# A nanobody against the helix and strand of NapD

The binder covers a patch of the alphaproteobacterial chaperone NapD where a helix runs through a short loop into a strand, mixing hydrophobic side chains with glutamates and exposed backbone.

Target: MSISSLVMHVRPEAIDAVTVALGEFEGVELHAVTEDSRLVVTVDQPDNRKASDTLTRLQGLSGVLNASLIYNYFEPDTDAKEEGDDSL

Starting nanobody, numbered sequentially along the chain: EVQLVESGGGLVEAGGSLRLSCVASGLTRPLKSLAWFRQVPGQEREFVSHIRARDDRTYYADSVKGRFTISRDNAKNAMYLQMNELKPDDTAVYYCAAAYVRISAVASPTLYTFWGQGTQVTVSS

Backbone model:
């Protein structure tokens, strides 16, 4: 499980178009739109690779000037497989 | 082009009921966030209610809890606001609002992409 919080700086005229495009992404939630054209977004994905792929795609959206990671929380899968009783 | 059209407003006596409807057209994908806001001239838009389309989780402003009920009909791309026990203070233009993205701060009008033109609700004493 990977939860990332990021700030997207977007051209003012593109805010609506970027907000629409965010709806195409699974695990993406919009938290705020600031007066200086920044969108606060969280990305909830099953792993860091999917989270990284999502972040890359978000940065590539038309009208996005940059995207800055503010916080990342990662929790690996449960211990059952890696602690496996059979390994002992 | 996404269009939201409200209906069902009108004049009603205090204690009465109205049901507002909002029908969406021109959608390219399902709406994830749907809400009602209201506005009195000279004031900012006030949050009334929100419904999250995936699980129908609902949110209400404190001033309308227990009196208003938001619902939707996914097959019709419609959202409804049942307004019971209406008070003169409920007099306003009611707007439906929507977005393709899930919204965390449901009471913030700036997070919603699509807006209707509004329907007048007038509650006489």
């Amino acid at each position: 499980m990977s939860i990332s919080s990021l700030v997207m700086h977007v051209r003012p005229e593109a805010i609506d178009a970027v907000t629409v495009a965010l709806g195409e992404f699974e695990g993406v939630e919009l938290h705020a739109v600031t007066e200086d054209s920044r969108l606060v977004v969280t990305v909830d994905q099953p792993d860091n690779r999917k989270a990284s792929d999502t972040l890359t795609r978000l940065q590539g959206l038309s009208g996005v000037l940059n995207a800055s990671l503010i916080y990342n929380y990662f929790e690996p899968d449960t211990d059952a497989k890696e602690e496996g009783d059979d390994s002992l | 082009e996404v269009q939201l059209v409200e209906s069902g407003g009108g004049l009603v006596e205090a204690g009465g009921s109205l049901r507002l409807s909002c029908v969406a057209s021109g959608l390219t994908r399902p709406l994830k966030s749907l809400a009602w806001f209201r506005q009195v001239p000279g004031q900012e838009r006030e949050f009334v209610s929100h419904i999250r389309a995936r699980d129908d989780r609902t949110y209400y402003a404190d001033s309308v809890k227990g009196r208003f009920t938001i619902s939707r009909d996914n097959a019709k791309n419609a959202m409804y606001l049942q307004m019971n026990e209406l008070k003169p203070d409920d007099t306003a233009v009611y707007y439906c609002a929507a977005a393709y993205v899930r919204i965390s701060a449901v009471a913030s009008p700036t997070l919603y992409t699509f807006w209707g033109q509004g329907t007048q609700v007038t509650v006489s004493s």

All structures and binding effects here come from computation, not experiment. Each variant is compared with the baseline, the best design up to that point.

Initially, the binder's CDR3 follows the target strand: R102 and S104 form backbone hydrogen bonds with L30, while L111 lies across L30 through V33. On the helix side, binder Y100 rests on V20, and V101 bridges L22 and L30. From CDR1, R29 forms a salt bridge with target E24, and K32 hydrogen-bonds to the G23 backbone.

## CDR3 along the target strand

T110->V + L111->Y underperforms badly in silico. Binder T110 has no steady contact to lose, but L111 covers target L30, H31, A32 and V33. A bulkier, more polar tyrosine may fit there poorly, though the variant yields no reliable docking to check.

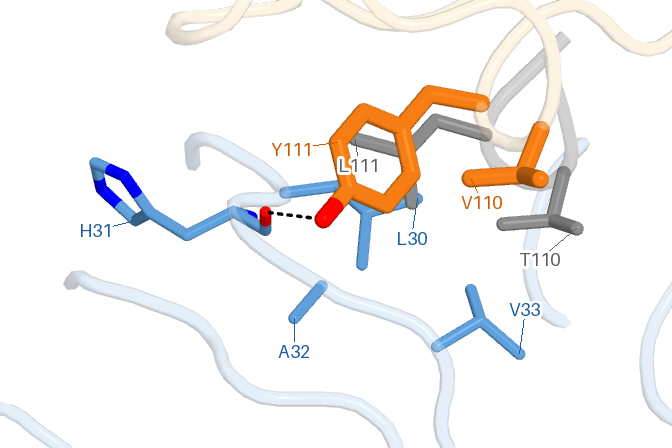
L111->Y and T110->V near target L30 through V33, with old side chains gray, new ones orange and target residues blue. Only one of the repeated predictions is pictured each time, with dashes for its possible hydrogen bonds; the text counts only contacts that most of the models share.

V101->T + S104->R + F114->Y is expected to be a much weaker binder. Threonine brings a hydroxyl toward the target's L22 and L30, and arginine replaces a small serine hydrogen-bonded to H31. Binder F114 only grazes V20. The complex is too uncertain to apportion blame.

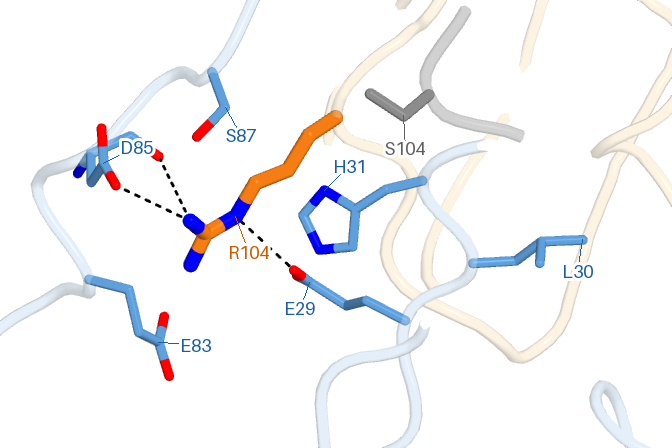
S104->R with target E29, L30, H31, E83, D85 and S87.

K32->T + S104->W + T110->W is computed to be highly unfavorable, and its placement is unresolved. Threonine probably cannot reach the target's G23 backbone as lysine does, and tryptophan may crowd the strand pairing at binder position 104.

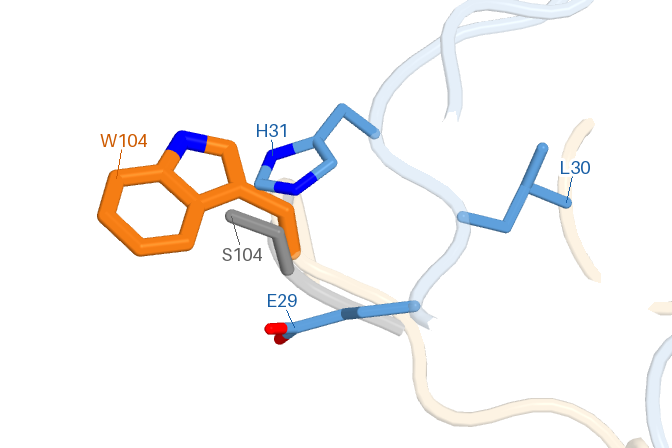
S104->W beside target E29, L30 and H31, with the variant laid onto the earlier design's pose.

V101->Y + I103->N underperforms by a wide margin in silico. Binder I103 merely brushes the strand, so I suspect the tyrosine, which may be too large for valine's place between target L22 and L30. No dependable model confirms this.

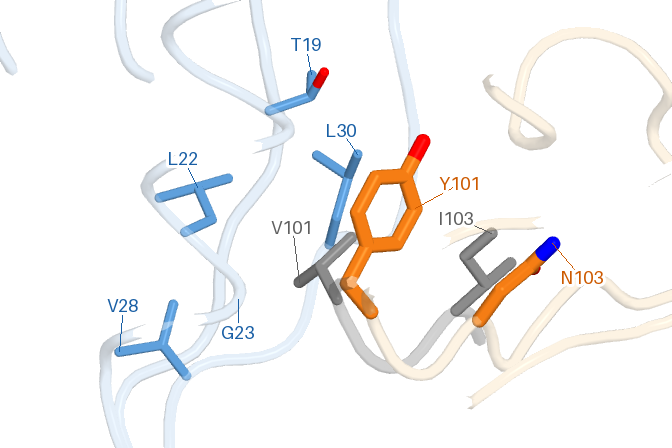
V101->Y and I103->N with target T19, L22, G23, V28 and L30.

R29->N + R102->T + A105->S is expected to be a much stronger binder, and becomes the baseline. Binder N29 gives up the salt bridge to E24, while T102 keeps both the contact with E29 and the backbone bond to L30. Where alanine hardly reached target H31, S105 hydrogen-bonds to its backbone and side chain. Binder V101 also gains T19, and S104 adds a bond to the L30 backbone while losing its packing against H31. Better hydrogen bonding along the strand plausibly explains the gain, although no replacement is tested alone.

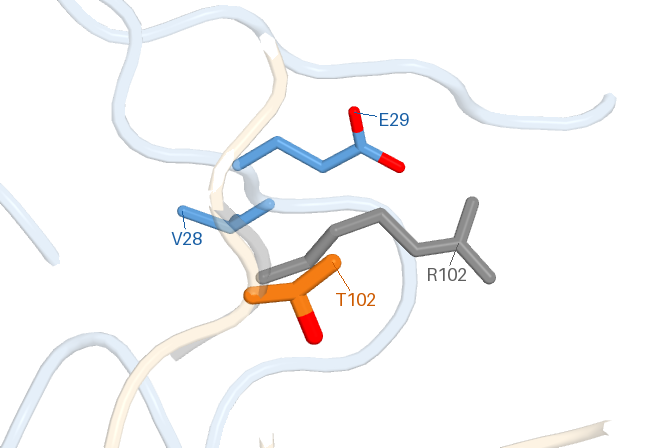
R102->T beside target V28 and E29.

## The hydrophobic contacts and their neighbors

R52->G + Y100->V + L111->V is computed to be strongly unfavorable. Glycine drops a faint contact with target E29, and V100 still meets V20. The shorter V111 touches L30 and A32 in place of H31, A32 and V33. Binder T110 and T113 find new contacts, but V101 loses T19, and S104 loses E29 and its added bond to L30, suggesting that the loop shifts.

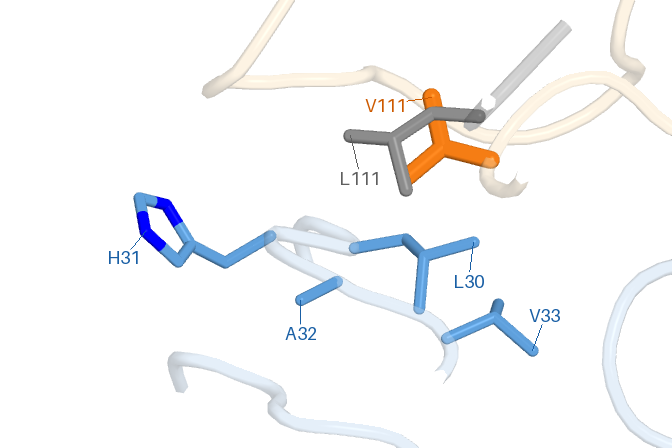
L111->V with target L30, H31, A32 and V33.

V101->L + T102->S + S108->R underperforms severely in silico, with no trustworthy binding geometry. Leucine may overfill valine's seat among target T19, L22, G23 and L30, and serine removes a methyl group beside E29. Binder S108 has no lasting contact to give up.

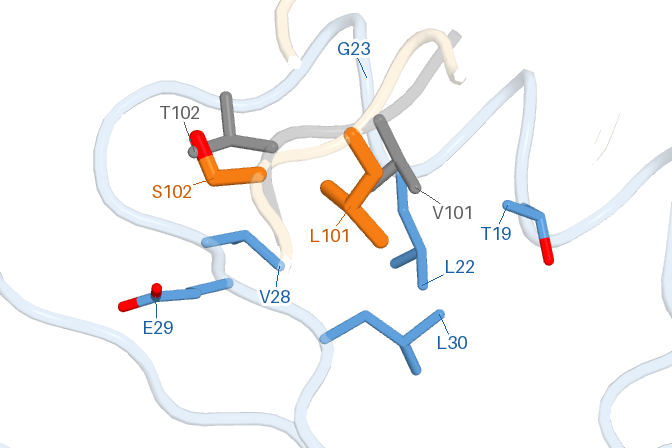
V101->L and T102->S with target T19, L22, G23, V28, E29 and L30.

N29->D + V101->I + S105->N is expected to bind far more weakly. Binder I101 keeps all of valine's partners, so the likelier costs lie elsewhere. D29 puts a negative charge near the target's E24, and N105 leans on H31 without serine's hydrogen bonds.

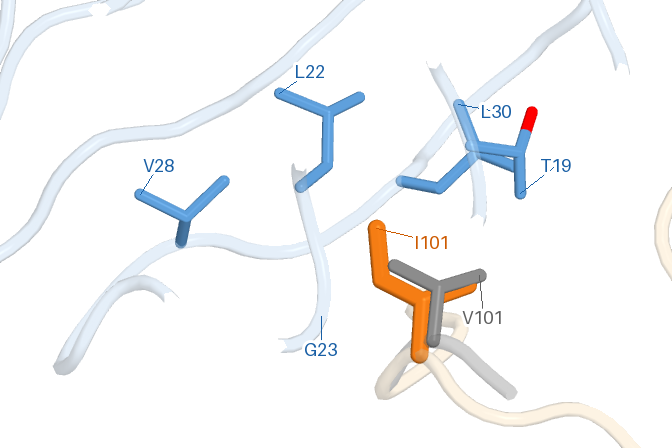
V101->I among target T19, L22, G23, V28 and L30.

Y100->I + V101->M + S104->L is computed to be very unfavorable. It removes the ring on target V20, lengthens the side chain facing L22 and L30, and takes away a hydroxyl at H31. Any of these could matter, and the variant cannot be placed with confidence.

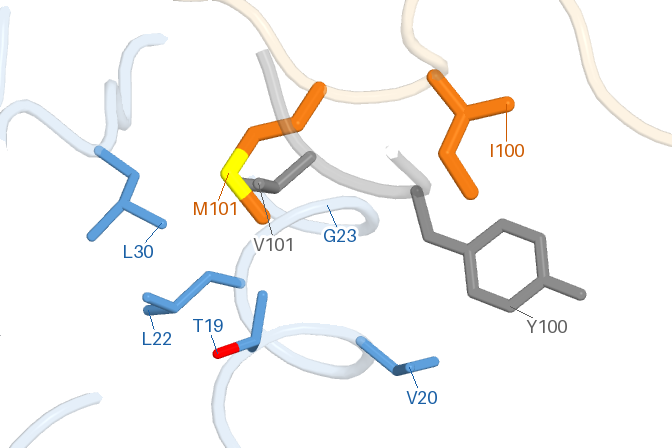
V101->M and Y100->I with target T19, V20, L22, G23 and L30.

R54->K + T102->F + I103->Y underperforms heavily in silico and has no credible docking. Binder R54 and I103 touch the target only lightly, whereas T102 pairs with its strand. The starting design accommodates arginine at 102, so adjacent rigid rings are a more plausible problem than length alone.

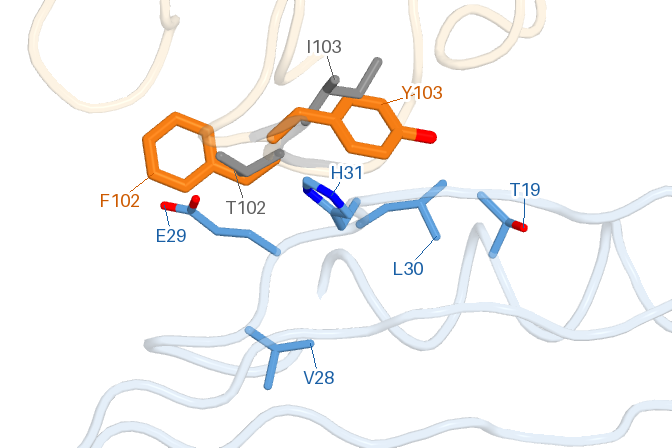
T102->F and I103->Y near target T19 and V28 through H31, with the variant laid onto the earlier design's pose.

## The polar contacts around H31, G23 and E29

Y100->M + S105->K is expected to be a weaker binder. Methionine still covers target V20, but lysine only skims H31, forfeiting serine's hydrogen bonds. Binder S104 now lies against H31 and loses E29 and its added bond to L30. New contacts from N29 to target E24 and from T113 to target D16 apparently do not compensate.

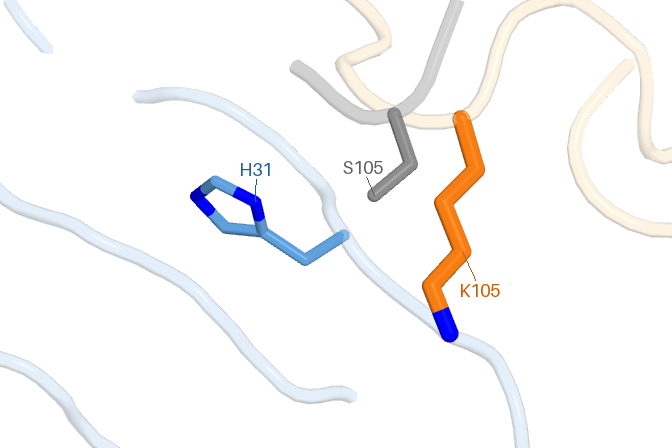
S105->K next to target H31.

K32->Q + T110->E outperforms the baseline in silico, and both replacements are carried forward. Glutamine gives up lysine's hydrogen bond to the target's G23 backbone, which binder R54 now bonds instead, and N29 settles against V20. In this model, binder R52 also forms a salt bridge with E29. E110 makes no steady contact, so the benefit may be indirect, and neither replacement can take sole credit.

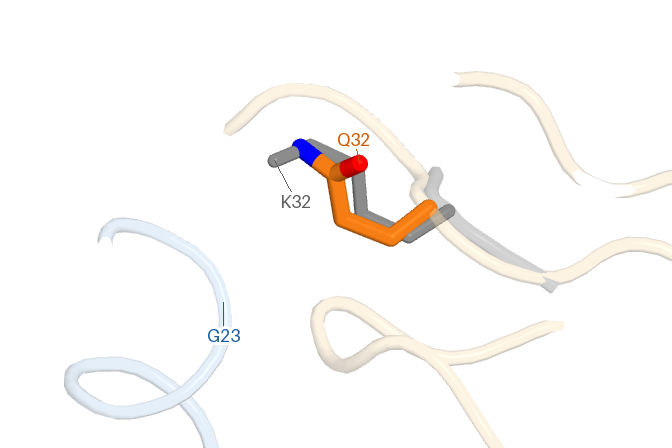
K32->Q next to target G23.

T102->H + S105->L is computed to be unfavorable by a large margin. Histidine again puts a ring beside target E29, and leucine's side chain cannot hydrogen-bond to H31. These are inferences from the baseline, since the variant's position is uncertain.

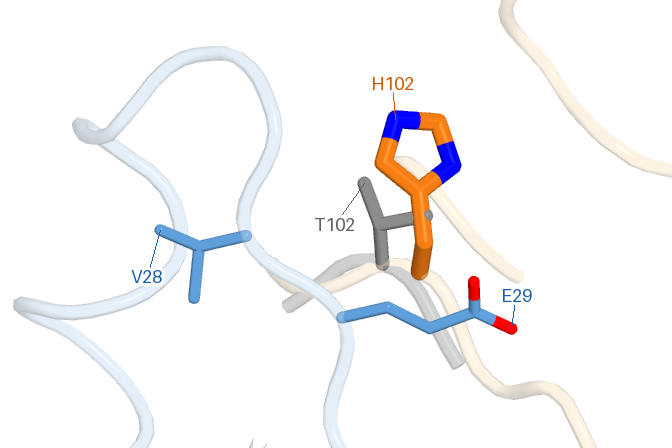
T102->H beside target V28 and E29.

R54->K + S104->R + L111->I is expected to be a far weaker binder, without a well-defined complex. Binder R54 now bonds to G23 and lies against E26, a role lysine may not reproduce. Arginine again replaces the strand-bound serine, and isoleucine changes the branching over target A32 and V33.

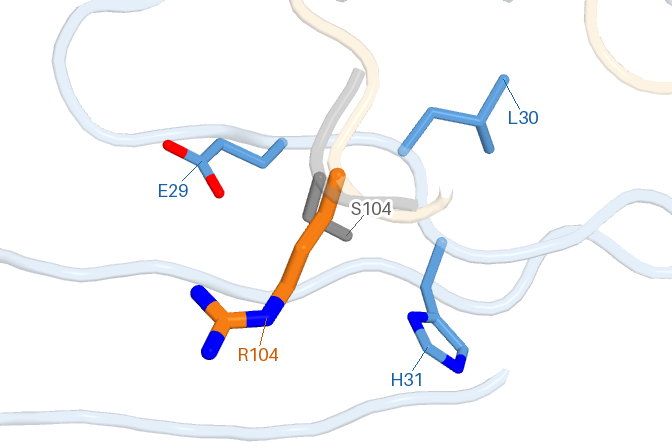
S104->R with target E29, L30 and H31.

N29->M + S104->K underperforms sharply in silico. Methionine contacts target G23 and E24 instead of V20. Lysine keeps the backbone pairing with L30 and touches H31, but loses serine's other hydrogen bonds and forms no salt bridge with nearby E29. Although binder L111 gains L30, the links from R52 to E29, R54 to G23 and V101 to T19 disappear, suggesting a disturbance across the site.

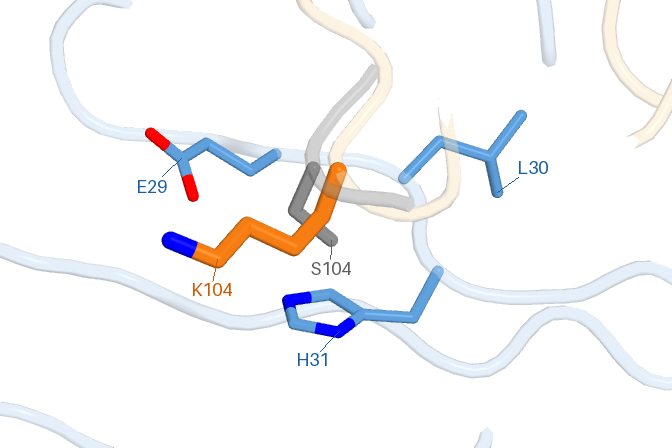
S104->K with target E29, L30 and H31.

R52->S + S105->A + L111->V is computed to be deeply unfavorable, and no convincing arrangement emerges. The trimmed side chains remove the charge paired with target E29, the hydroxyl at H31, and some hydrophobic reach toward A32 and V33. Their separate costs are unknown.

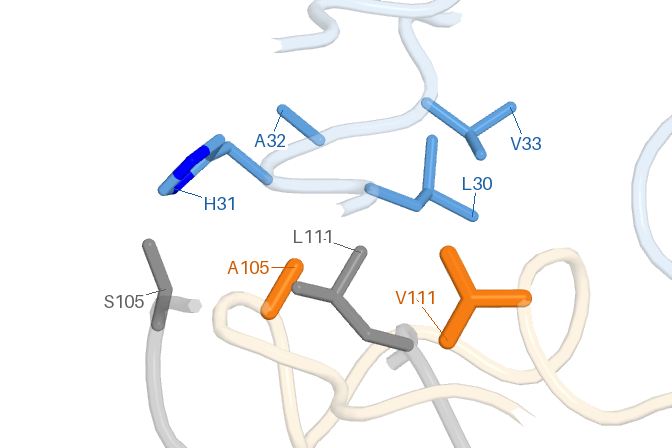
L111->V and S105->A with target L30, H31, A32 and V33.

## The whole interface

The best design carries R29->N + K32->Q + R102->T + A105->S + T110->E. It is expected to be a much stronger binder than the starting nanobody, with moderate confidence in the modelled interface.

Final sequence: EVQLVESGGGLVEAGGSLRLSCVASGLTNPLQSLAWFRQVPGQEREFVSHIRARDDRTYYADSVKGRFTISRDNAKNAMYLQMNELKPDDTAVYYCAAAYVTISSVASPELYTFWGQGTQVTVSS

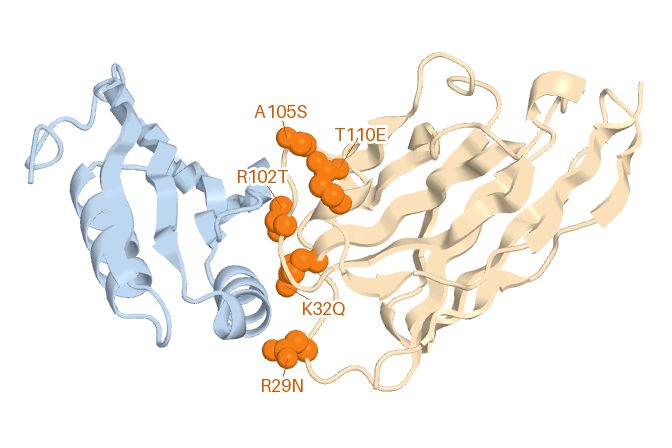
The final complex, with the target pale blue, the binder pale orange and side chains that differ from the start as orange spheres.

## What the NapD surface favors

The predictions favor a CDR3 that pairs with the target's L30 backbone through binder positions 102 and 104. Threonine suits 102, and serines at 104 and 105 supply small hydroxyls for hydrogen bonding around H31. Hydrophobic contacts flank this pairing: binder Y100 on V20, the compact V101 against T19, L22 and L30, and L111 over A32 and V33. CDR2 arginines complete the site, R52 at target E29 and R54 at G23 and E26, while neutral amides serve at binder positions 29 and 32.

The predictions disfavor larger side chains at binder 104 and 105, rings at 102, departures from V101 or L111, and an acid at 29 near target E24. Because every variant combines replacements, these preferences are firmest where the pattern repeats, as at binder 101, 104, 105 and 111.